# A minibinder against a Mesorhizobium aldolase-family protein

Target, an HpcH/HpaI aldolase/citrate lyase family protein from an unclassified Mesorhizobium (possibly one domain): MIKNTVPVVERPTSVLRWRSLLFVPAHVPRFVEAAHERGADGVILDLEDSVPQDQKDEARRRLPESVAKVGRKRKSVLVRVNRGLRALAADLDAAVMAGVDALVLPKTDSAELVSEIANAVSELERERNLSLGRIRFLAQIETPGALQRLAAIATAHPRMVAMALGPEDFSAAVGGALDSTFY

Starting binder, 93 residues: MPRLVAEARVRDADGRLVLVEVYQDGDDVVVDVNGSERRRVRLSDSDDAIEVTYFELGGLEIYVVQLPRNRVVVAIFDEDEKMLKLLPFRVRR

Computed backbone of the complex, before any changes:
Amino acid sequence: MIKNTVPVVERPTSVLRWRSLLFVPAHVPRFVEAAHERGADGVILDLEDSVPQDQKDEARRRLPESVAKVGRKRKSVLVRVNRGLRALAADLDAAVMAGVDALVLPKTDSAELVSEIANAVSELERERNLSLGRIRFLAQIETPGALQRLAAIATAHPRMVAMALGPEDFSAAVGGALDSTFY
Amino acid sequence: MPRLVAEARVRDADGRLVLVEVYQDGDDVVVDVNGSERRRVRLSDSDDAIEVTYFELGGLEIYVVQLPRNRVVVAIFDEDEKMLKLLPFRVRR
């Protein structure tokens, strides 16, 4: 659906290749149910801009079921988290589980914040007996400041395996595939 | 000979249409605004480089972003830091 507006840059050492990612609002069960039938390489279960504020707790509560549903056909399962400190903490608590391959970090503009999120994810992986470092990061880069710091963000932590440069709005992904291509 | 690799028409913060043309000239990326103002950016030799060059040109804020595997993105913002366009392309080396 939004195929040519979100370029994804994979690090050269990454083995994960996401040519198309389908955004799904995590609070809408019928979209989650339909997502496994689409042809995308992975599904982004969104807790951020496609989810109204008063539905974010419900989206979090549904994540274990949603992850299980969308991950069944060898698709990568990603979760897009929120940026606010309290929301981010709740999102990480909900999203760090078996079956989640990566987090999408919206509006990433700080290498330091990436490192702090990585530390929190590592703590949760340890507490939950998950393989340390298994959950990777995809950063969305949208501001001039983030572009100026791009190299630092890209190398902020080994979990960072991809970056998407460009538009922040994936709300039109319902019922379609979002491809990220480099031309 | 420089090769046209991308172009866009955008509106600046004053609402004026601006034509941005991007050329590859060997190891350089050349950004031209309205056929009259231009900047040349030398790309890093490294095939895994991530490098960003910023300049103002024709009332726009322009970032030339070199990415690994011969990829470049020219990111165009207006003076209010609103993203107007991303122009991705590959360079030949």

The site centers on the target's helical residues Pro144, Leu147, Gln148, Leu150 and Ala151, with strand residue Leu165 and nearby loops. The binder covers it mainly with strands 5 to 8. Nothing here is measured: structures and outcomes alike are computational predictions. Each step modifies the template, meaning the best design so far.

## The binder's central strands

The first step changes binder tyrosine 54 to alanine, proline 68 to arginine and alanine 75 to aspartate. Together they are predicted to be strongly unfavorable for binding. The variant cannot be placed reliably on the target. In the template, Pro68 rests on target Pro12 and Ala75 grazes target Leu147, while Tyr54 has no consistent partner. A carboxylate beside that leucine may be costly.

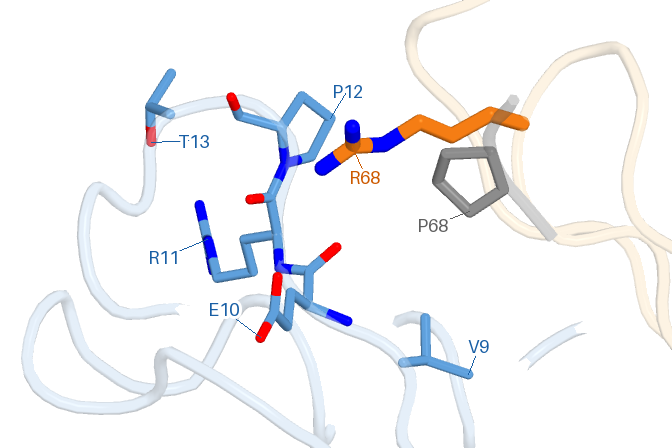
Proline 68 to arginine, overlaid on the earlier pose near target Val9 to Thr13, with the old side chain gray, the new one orange and target residues blue. Each close-up shows one of several predicted models, with close polar atoms joined by dashes; the text counts only contacts that most of the models share.

Step 2 changes tyrosine 63 to histidine, leucine 67 to tryptophan and arginine 71 to leucine. The modelled variant appears a weaker binder, with an uncertain position. In the template, Tyr63 covers target Pro144, Leu147 and Gln148 and hydrogen-bonds to the glutamine; Leu67 meets target Val9, and Arg71 brushes that same segment. Smaller, more polar histidine may cover the helix less well.

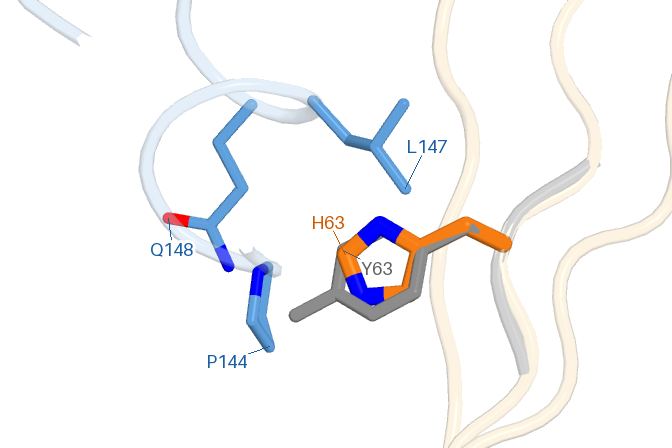
Tyrosine 63 to histidine, overlaid on the earlier pose beside target Pro144, Leu147 and Gln148.

Step 3 changes glutamate 51 to aspartate, tyrosine 54 to glutamate and tyrosine 63 to phenylalanine. Predicted affinity improves greatly, and this variant becomes the template. Phe63 keeps the ring contacts but gives up the hydrogen bond to target Gln148, which Glu54 now touches and hydrogen-bonds instead. Position 51 stays clear of the target. A plausible reading is a division of labor, with a nonpolar ring on the helix and a carboxylate accepting a bond from the amide, though no replacement is isolated.

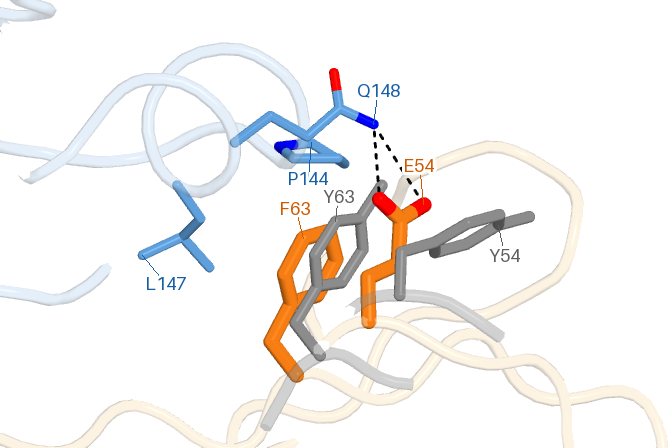
Tyrosine 63 to phenylalanine and tyrosine 54 to glutamate, with target Pro144, Leu147 and Gln148.

## The rim near the target's N-terminus

Step 4 changes arginine 69 to glutamine, arginine 71 to phenylalanine and glutamate 81 to leucine. The variant is expected to bind much less tightly than the template. Arg69's salt bridge to target Glu10 and Arg71's hydrogen bond to the target Val8 backbone both disappear. Phe71 finds target Val9 and Leu178, Leu81 keeps the contact with target Pro144, and the binder shifts. The new nonpolar contacts seemingly fail to repay the polar ones.

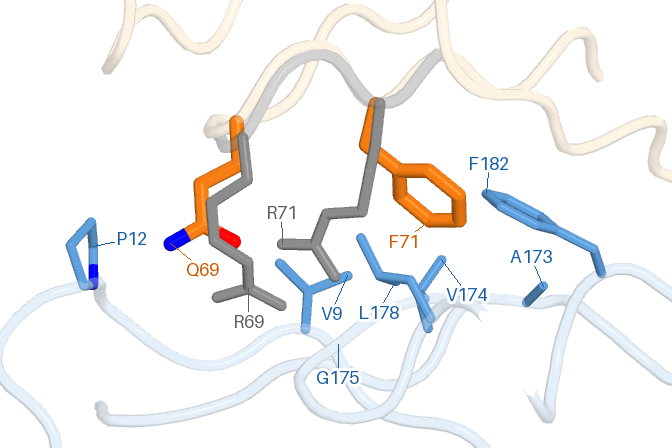
Arginine 71 to phenylalanine and arginine 69 to glutamine, with target residues including Val9, Pro12 and Leu178.

In step 5, changing isoleucine 50 to valine, arginine 71 to glycine and glutamate 81 to glycine seems to strongly disfavor the modelled complex. Ile50 reaches target Val9, Leu150 and Ala151; the shorter valine retains only Leu150. Gly71 loses the Val8 bond, Gly81 only skims target Pro144, and the binder moves. Each replacement removes side-chain atoms, so the loss may be cumulative.

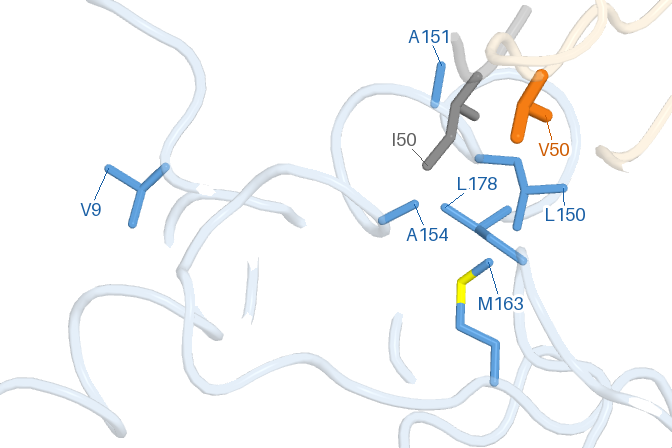
Isoleucine 50 to valine, with target residues including Val9, Leu150 and Ala151.

Step 6 changes valine 65 to phenylalanine, arginine 71 to alanine and proline 88 to tyrosine. The variant loses heavily to the template on predicted affinity and has no dependable placement. The template's Val65 lightly touches target Leu147, Leu150 and Leu165, and Pro88 grazes target Pro7. Large rings may not fit these spaces, and alanine cannot replace Arg71's side-chain hydrogen bond.

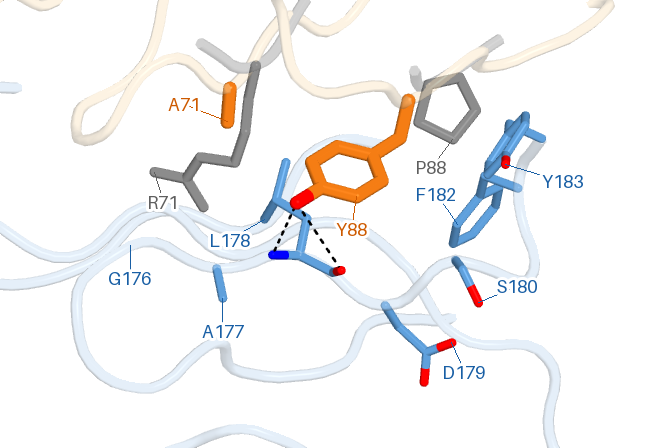
Proline 88 to tyrosine and arginine 71 to alanine, near target Gly176 to Ser180, Phe182 and Tyr183.

## The helix face and its surroundings

Step 7 changes glutamate 54 to lysine, phenylalanine 63 to tyrosine and leucine 67 to methionine. The set is computed to be highly unfavorable for binding. Tyr63 recovers its hydrogen bond to target Gln148, but Lys54 makes only glancing contact there. Met67 meets target Val174 instead of Val9 as the binder shifts. This fits the idea that Gln148 is better served from position 54, without proving it.

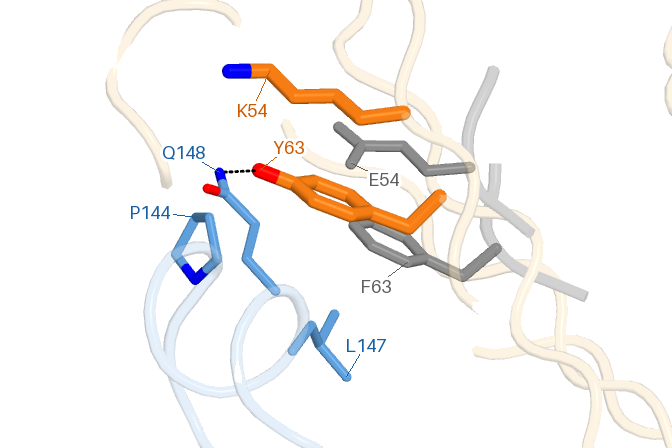
Phenylalanine 63 to tyrosine and glutamate 54 to lysine, beside target Pro144, Leu147 and Gln148.

Step 8 changes proline 68 to isoleucine, and the modelled variant seems no different as a binder. Pro68 only brushes target Glu10, and Ile68 has no lasting contact. Although the pose moves, this position apparently contributes little. The proline stays.

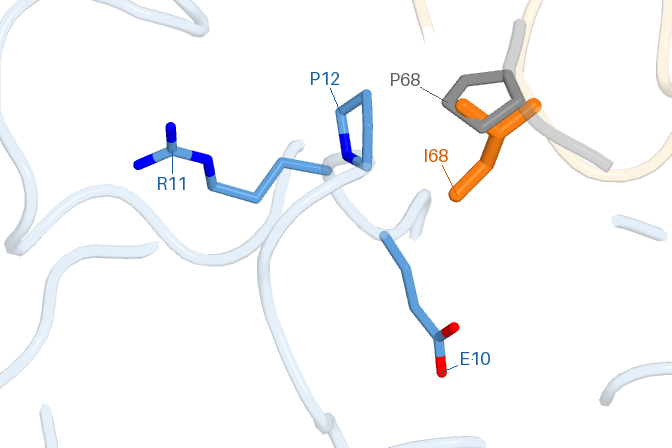
Proline 68 to isoleucine, near target Glu10, Arg11 and Pro12.

Step 9 changes valine 52 to lysine, glutamate 54 to histidine and arginine 71 to alanine. Predicted affinity declines sharply. Lys52 lies against target Gln148, abandoning valine's nonpolar contact with target Leu150, and Ala71 loses the Val8 bond. His54 still hydrogen-bonds to Gln148, so that bond alone seems insufficient.

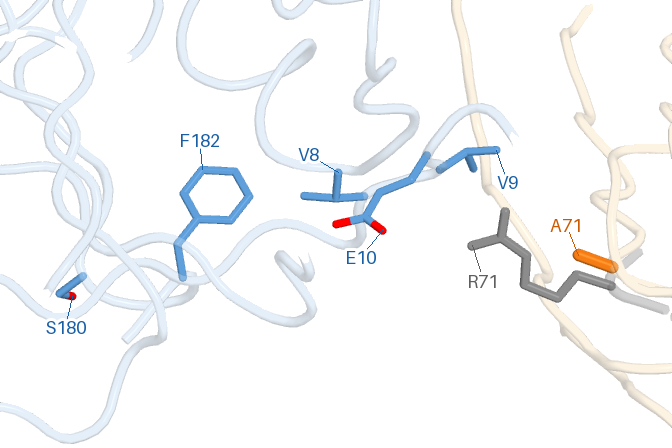
Arginine 71 to alanine, with target Val8, Val9, Glu10, Ser180 and Phe182.

Step 10 changes phenylalanine 63 to leucine, alanine 75 to arginine and phenylalanine 77 to alanine. The variant is predicted to bind far less tightly, and its position is unresolved. In the template both rings cover target Pro144 and Leu147, with Phe77 also reaching Thr143. Shrinking them while adding a long, charged side chain near Leu147 probably disrupts the hydrophobic center.

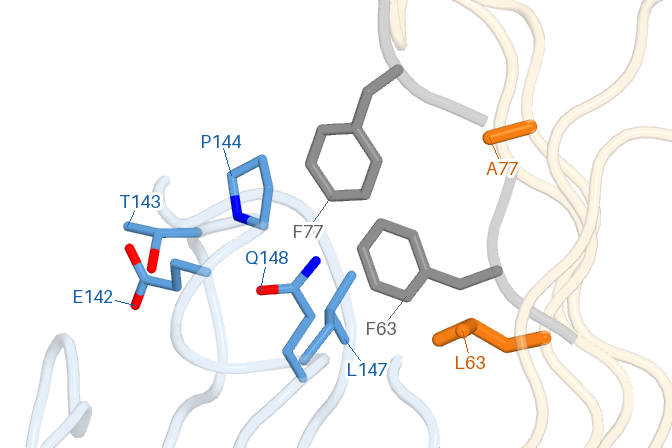
Phenylalanine 63 to leucine and phenylalanine 77 to alanine, with target Glu142 to Pro144, Leu147 and Gln148.

## Strand 8 and the preceding loop

In step 11, phenylalanine 89 to isoleucine seems to leave modelled complex formation unaffected. Neither side chain consistently touches the target, which likely explains the tolerance. The template keeps Phe89.

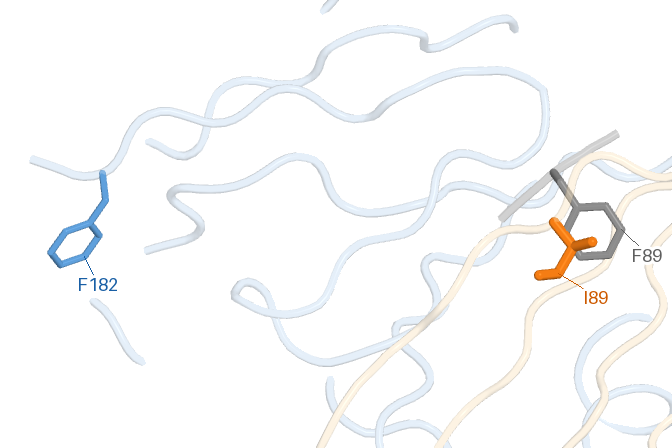
Phenylalanine 89 to isoleucine, with target Phe182.

Step 12 changes methionine 83 to arginine, and the variant loses by a wide margin on computed affinity. Methionine lies against target Gly166 and Pro167, whereas arginine forms a salt bridge with target Glu168. The binder shifts: its Leu84 moves onto target Thr143, Pro144 and Leu147, while Phe77 leaves Thr143 and Leu147 and Ile50 leaves Ala151. The salt bridge apparently comes at the expense of the central fit.

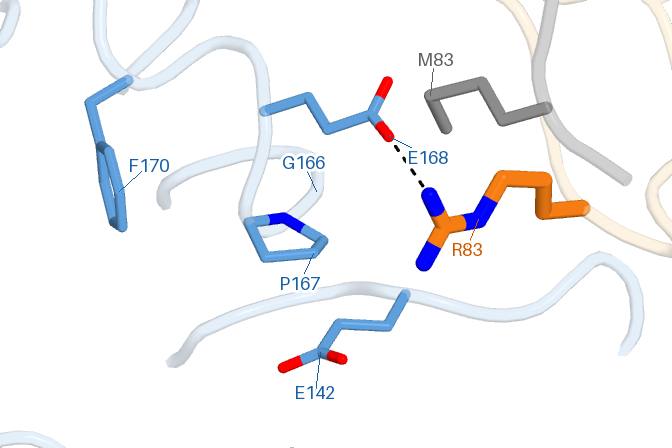
Methionine 83 to arginine, with target residues including Gly166, Pro167 and Glu168.

## The residues around target Pro144 and Leu147

In step 13, phenylalanine 63 to arginine is predicted to be very unfavorable for binding. Arg63 still touches target Pro144 and Leu147 but loses Gln148, and binder Val52 trades target Leu150 for Gln148. A new salt bridge from binder Arg90 to target Asp179 does not compensate. This lone replacement suggests that the patch suits a nonpolar ring much better than a flexible, charged chain.

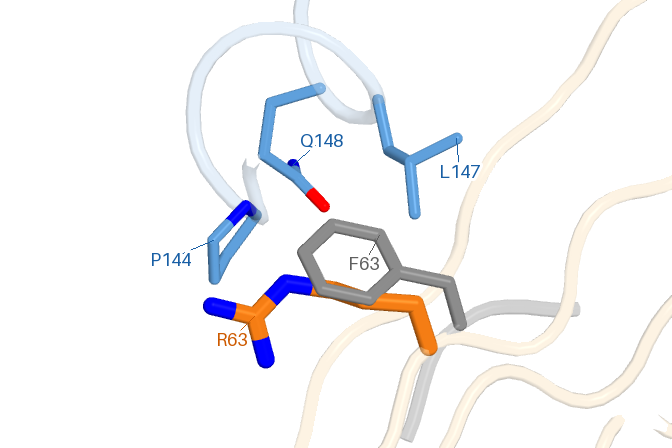
Phenylalanine 63 to arginine, against target Pro144, Leu147 and Gln148.

Step 14 changes phenylalanine 63 to methionine, methionine 83 to isoleucine and leucine 86 to serine. The modelled variant looks a much weaker binder, with no trustworthy placement. Besides removing the ring and reshaping the side chain beside target Gly166, it puts a small polar residue where Leu86 covers target Leu165. Any of these could be responsible.

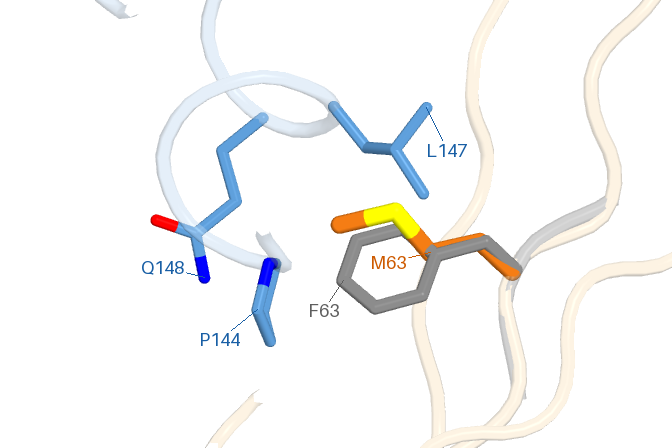
Phenylalanine 63 to methionine, overlaid on the earlier pose at target Pro144, Leu147 and Gln148.

Step 15 changes isoleucine 50 to glutamine, arginine 69 to lysine and phenylalanine 77 to tyrosine. Expected affinity falls steeply, and the complex is poorly defined. Lysine preserves the charge that pairs with target Glu10, but the other replacements add polar groups to largely nonpolar contacts, near target Leu150 and Leu147 respectively. Burying those groups may be the cost.

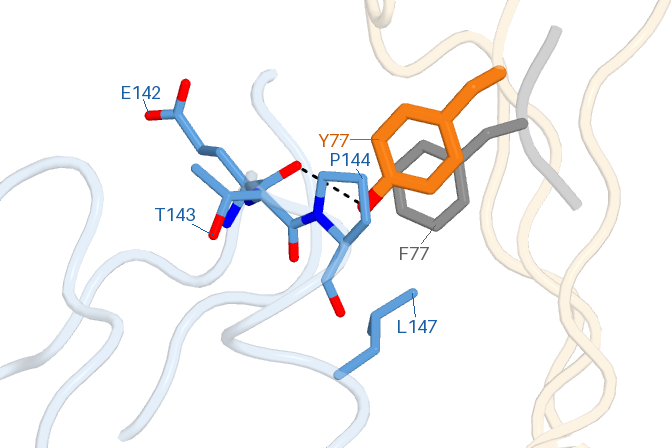
Phenylalanine 77 to tyrosine, with target Glu142, Thr143, Pro144 and Leu147.

Step 16 changes aspartate 48 to methionine, phenylalanine 77 to tyrosine and phenylalanine 89 to tyrosine. This variant is predicted to bind far more weakly and cannot be positioned reliably. In the template, Asp48 only skims target Pro12 and Phe89 has no regular partner. Suspicion therefore falls on Tyr77, shared with the previous step, whose hydroxyl may lack room or a partner.

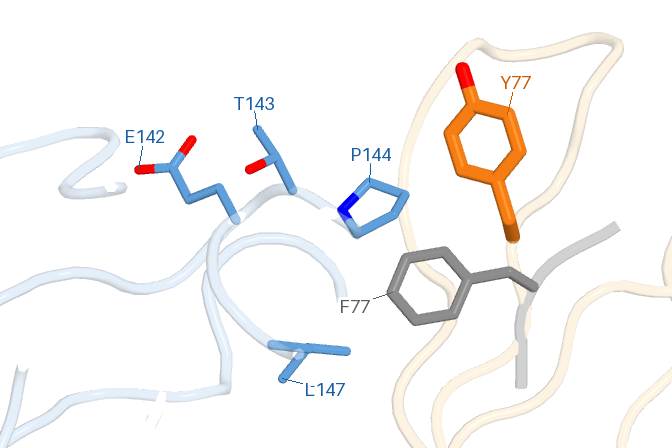
Phenylalanine 77 to tyrosine in this variant, beside target Glu142, Thr143, Pro144 and Leu147.

## The periphery of the sheet

In step 17, glutamate 61 to arginine seems to favor the modelled complex, and the variant becomes the template. Glu61 has no stable contact, while Arg61 lies against target Pro144 and the pose adjusts. No salt bridge to the target appears, so the benefit may come from the longer side chain covering more of the proline.

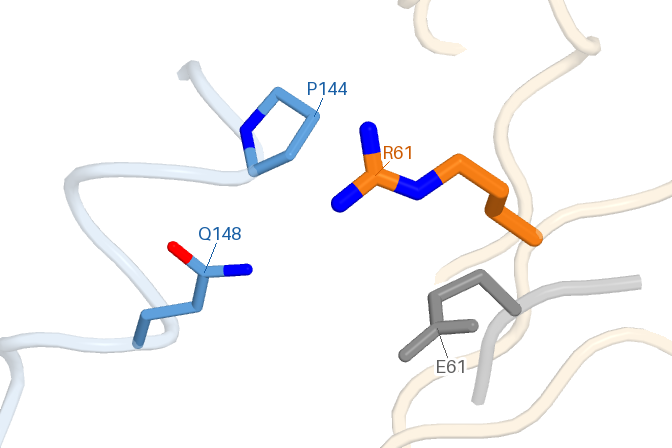
Glutamate 61 to arginine, with target Pro144 and Gln148.

Step 18 changes arginine 39 to methionine, and the variant ties with the template on predicted affinity. Neither side chain, on strand 4, engages the target steadily. The pose shifts, binder Val52 gains target Leu147 and Pro68 gains Pro12, while Phe63 loses Gln148; these changes may cancel. Arg39 is retained.

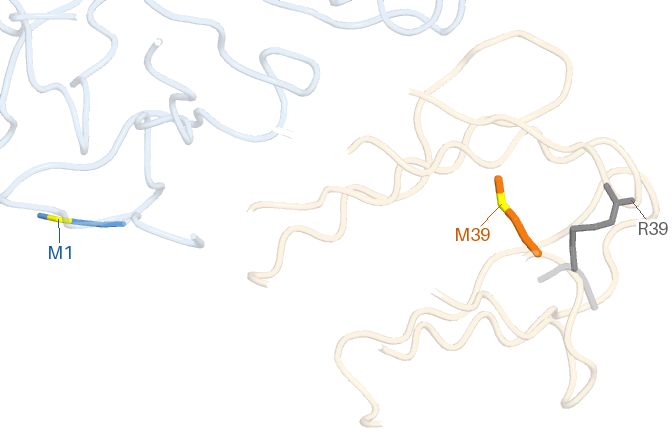
Arginine 39 to methionine, with target Met1.

## The interface as a whole

The best design comes from step 17 and carries Asp51, Glu54, Arg61 and Phe63. Its interface is modelled with confidence, and its predicted binding is far better than that of the starting binder.

Final sequence: MPRLVAEARVRDADGRLVLVEVYQDGDDVVVDVNGSERRRVRLSDSDDAIDVTEFELGGLRIFVVQLPRNRVVVAIFDEDEKMLKLLPFRVRR

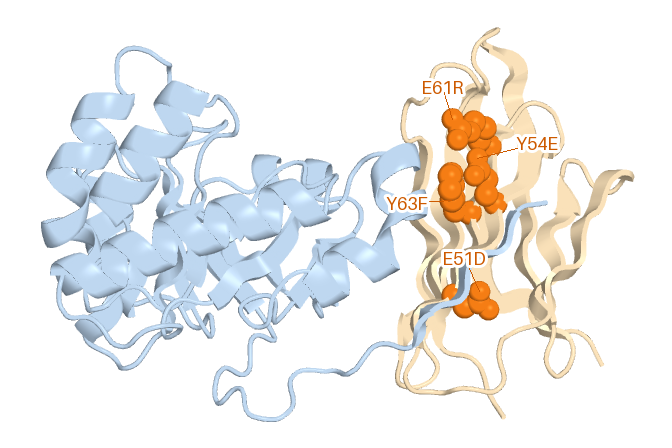
The final complex, with the target pale blue, the binder pale orange and side chains that differ from the start as orange spheres.

The predictions favor a nonpolar center, with binder Phe63 and Phe77 over target Pro144 and Leu147. Around it sit aliphatic side chains: Ile50 and Val52 on target Leu150, Val73 and Leu86 on target Leu165, and Met83 against target Glu142 and Gly166. At the edges they favor Glu54 as a hydrogen-bond partner for target Gln148 and the long side chain of Arg61 on Pro144. Binder Arg69 ends up hydrogen-bonded to target Tyr183. Arg71 seems worth keeping, although it is never replaced alone and is not among the final design's main contacts.

The clearest things to avoid are arginine at 63 or 83, where new salt bridges fail to offset disturbed packing. Combined replacements also caution against tyrosine at 77, charge at 75, and smaller or polar side chains in the hydrophobic patch. Positions 39, 68 and 89 each tolerate the nonpolar replacement tried alone, with no predicted gain.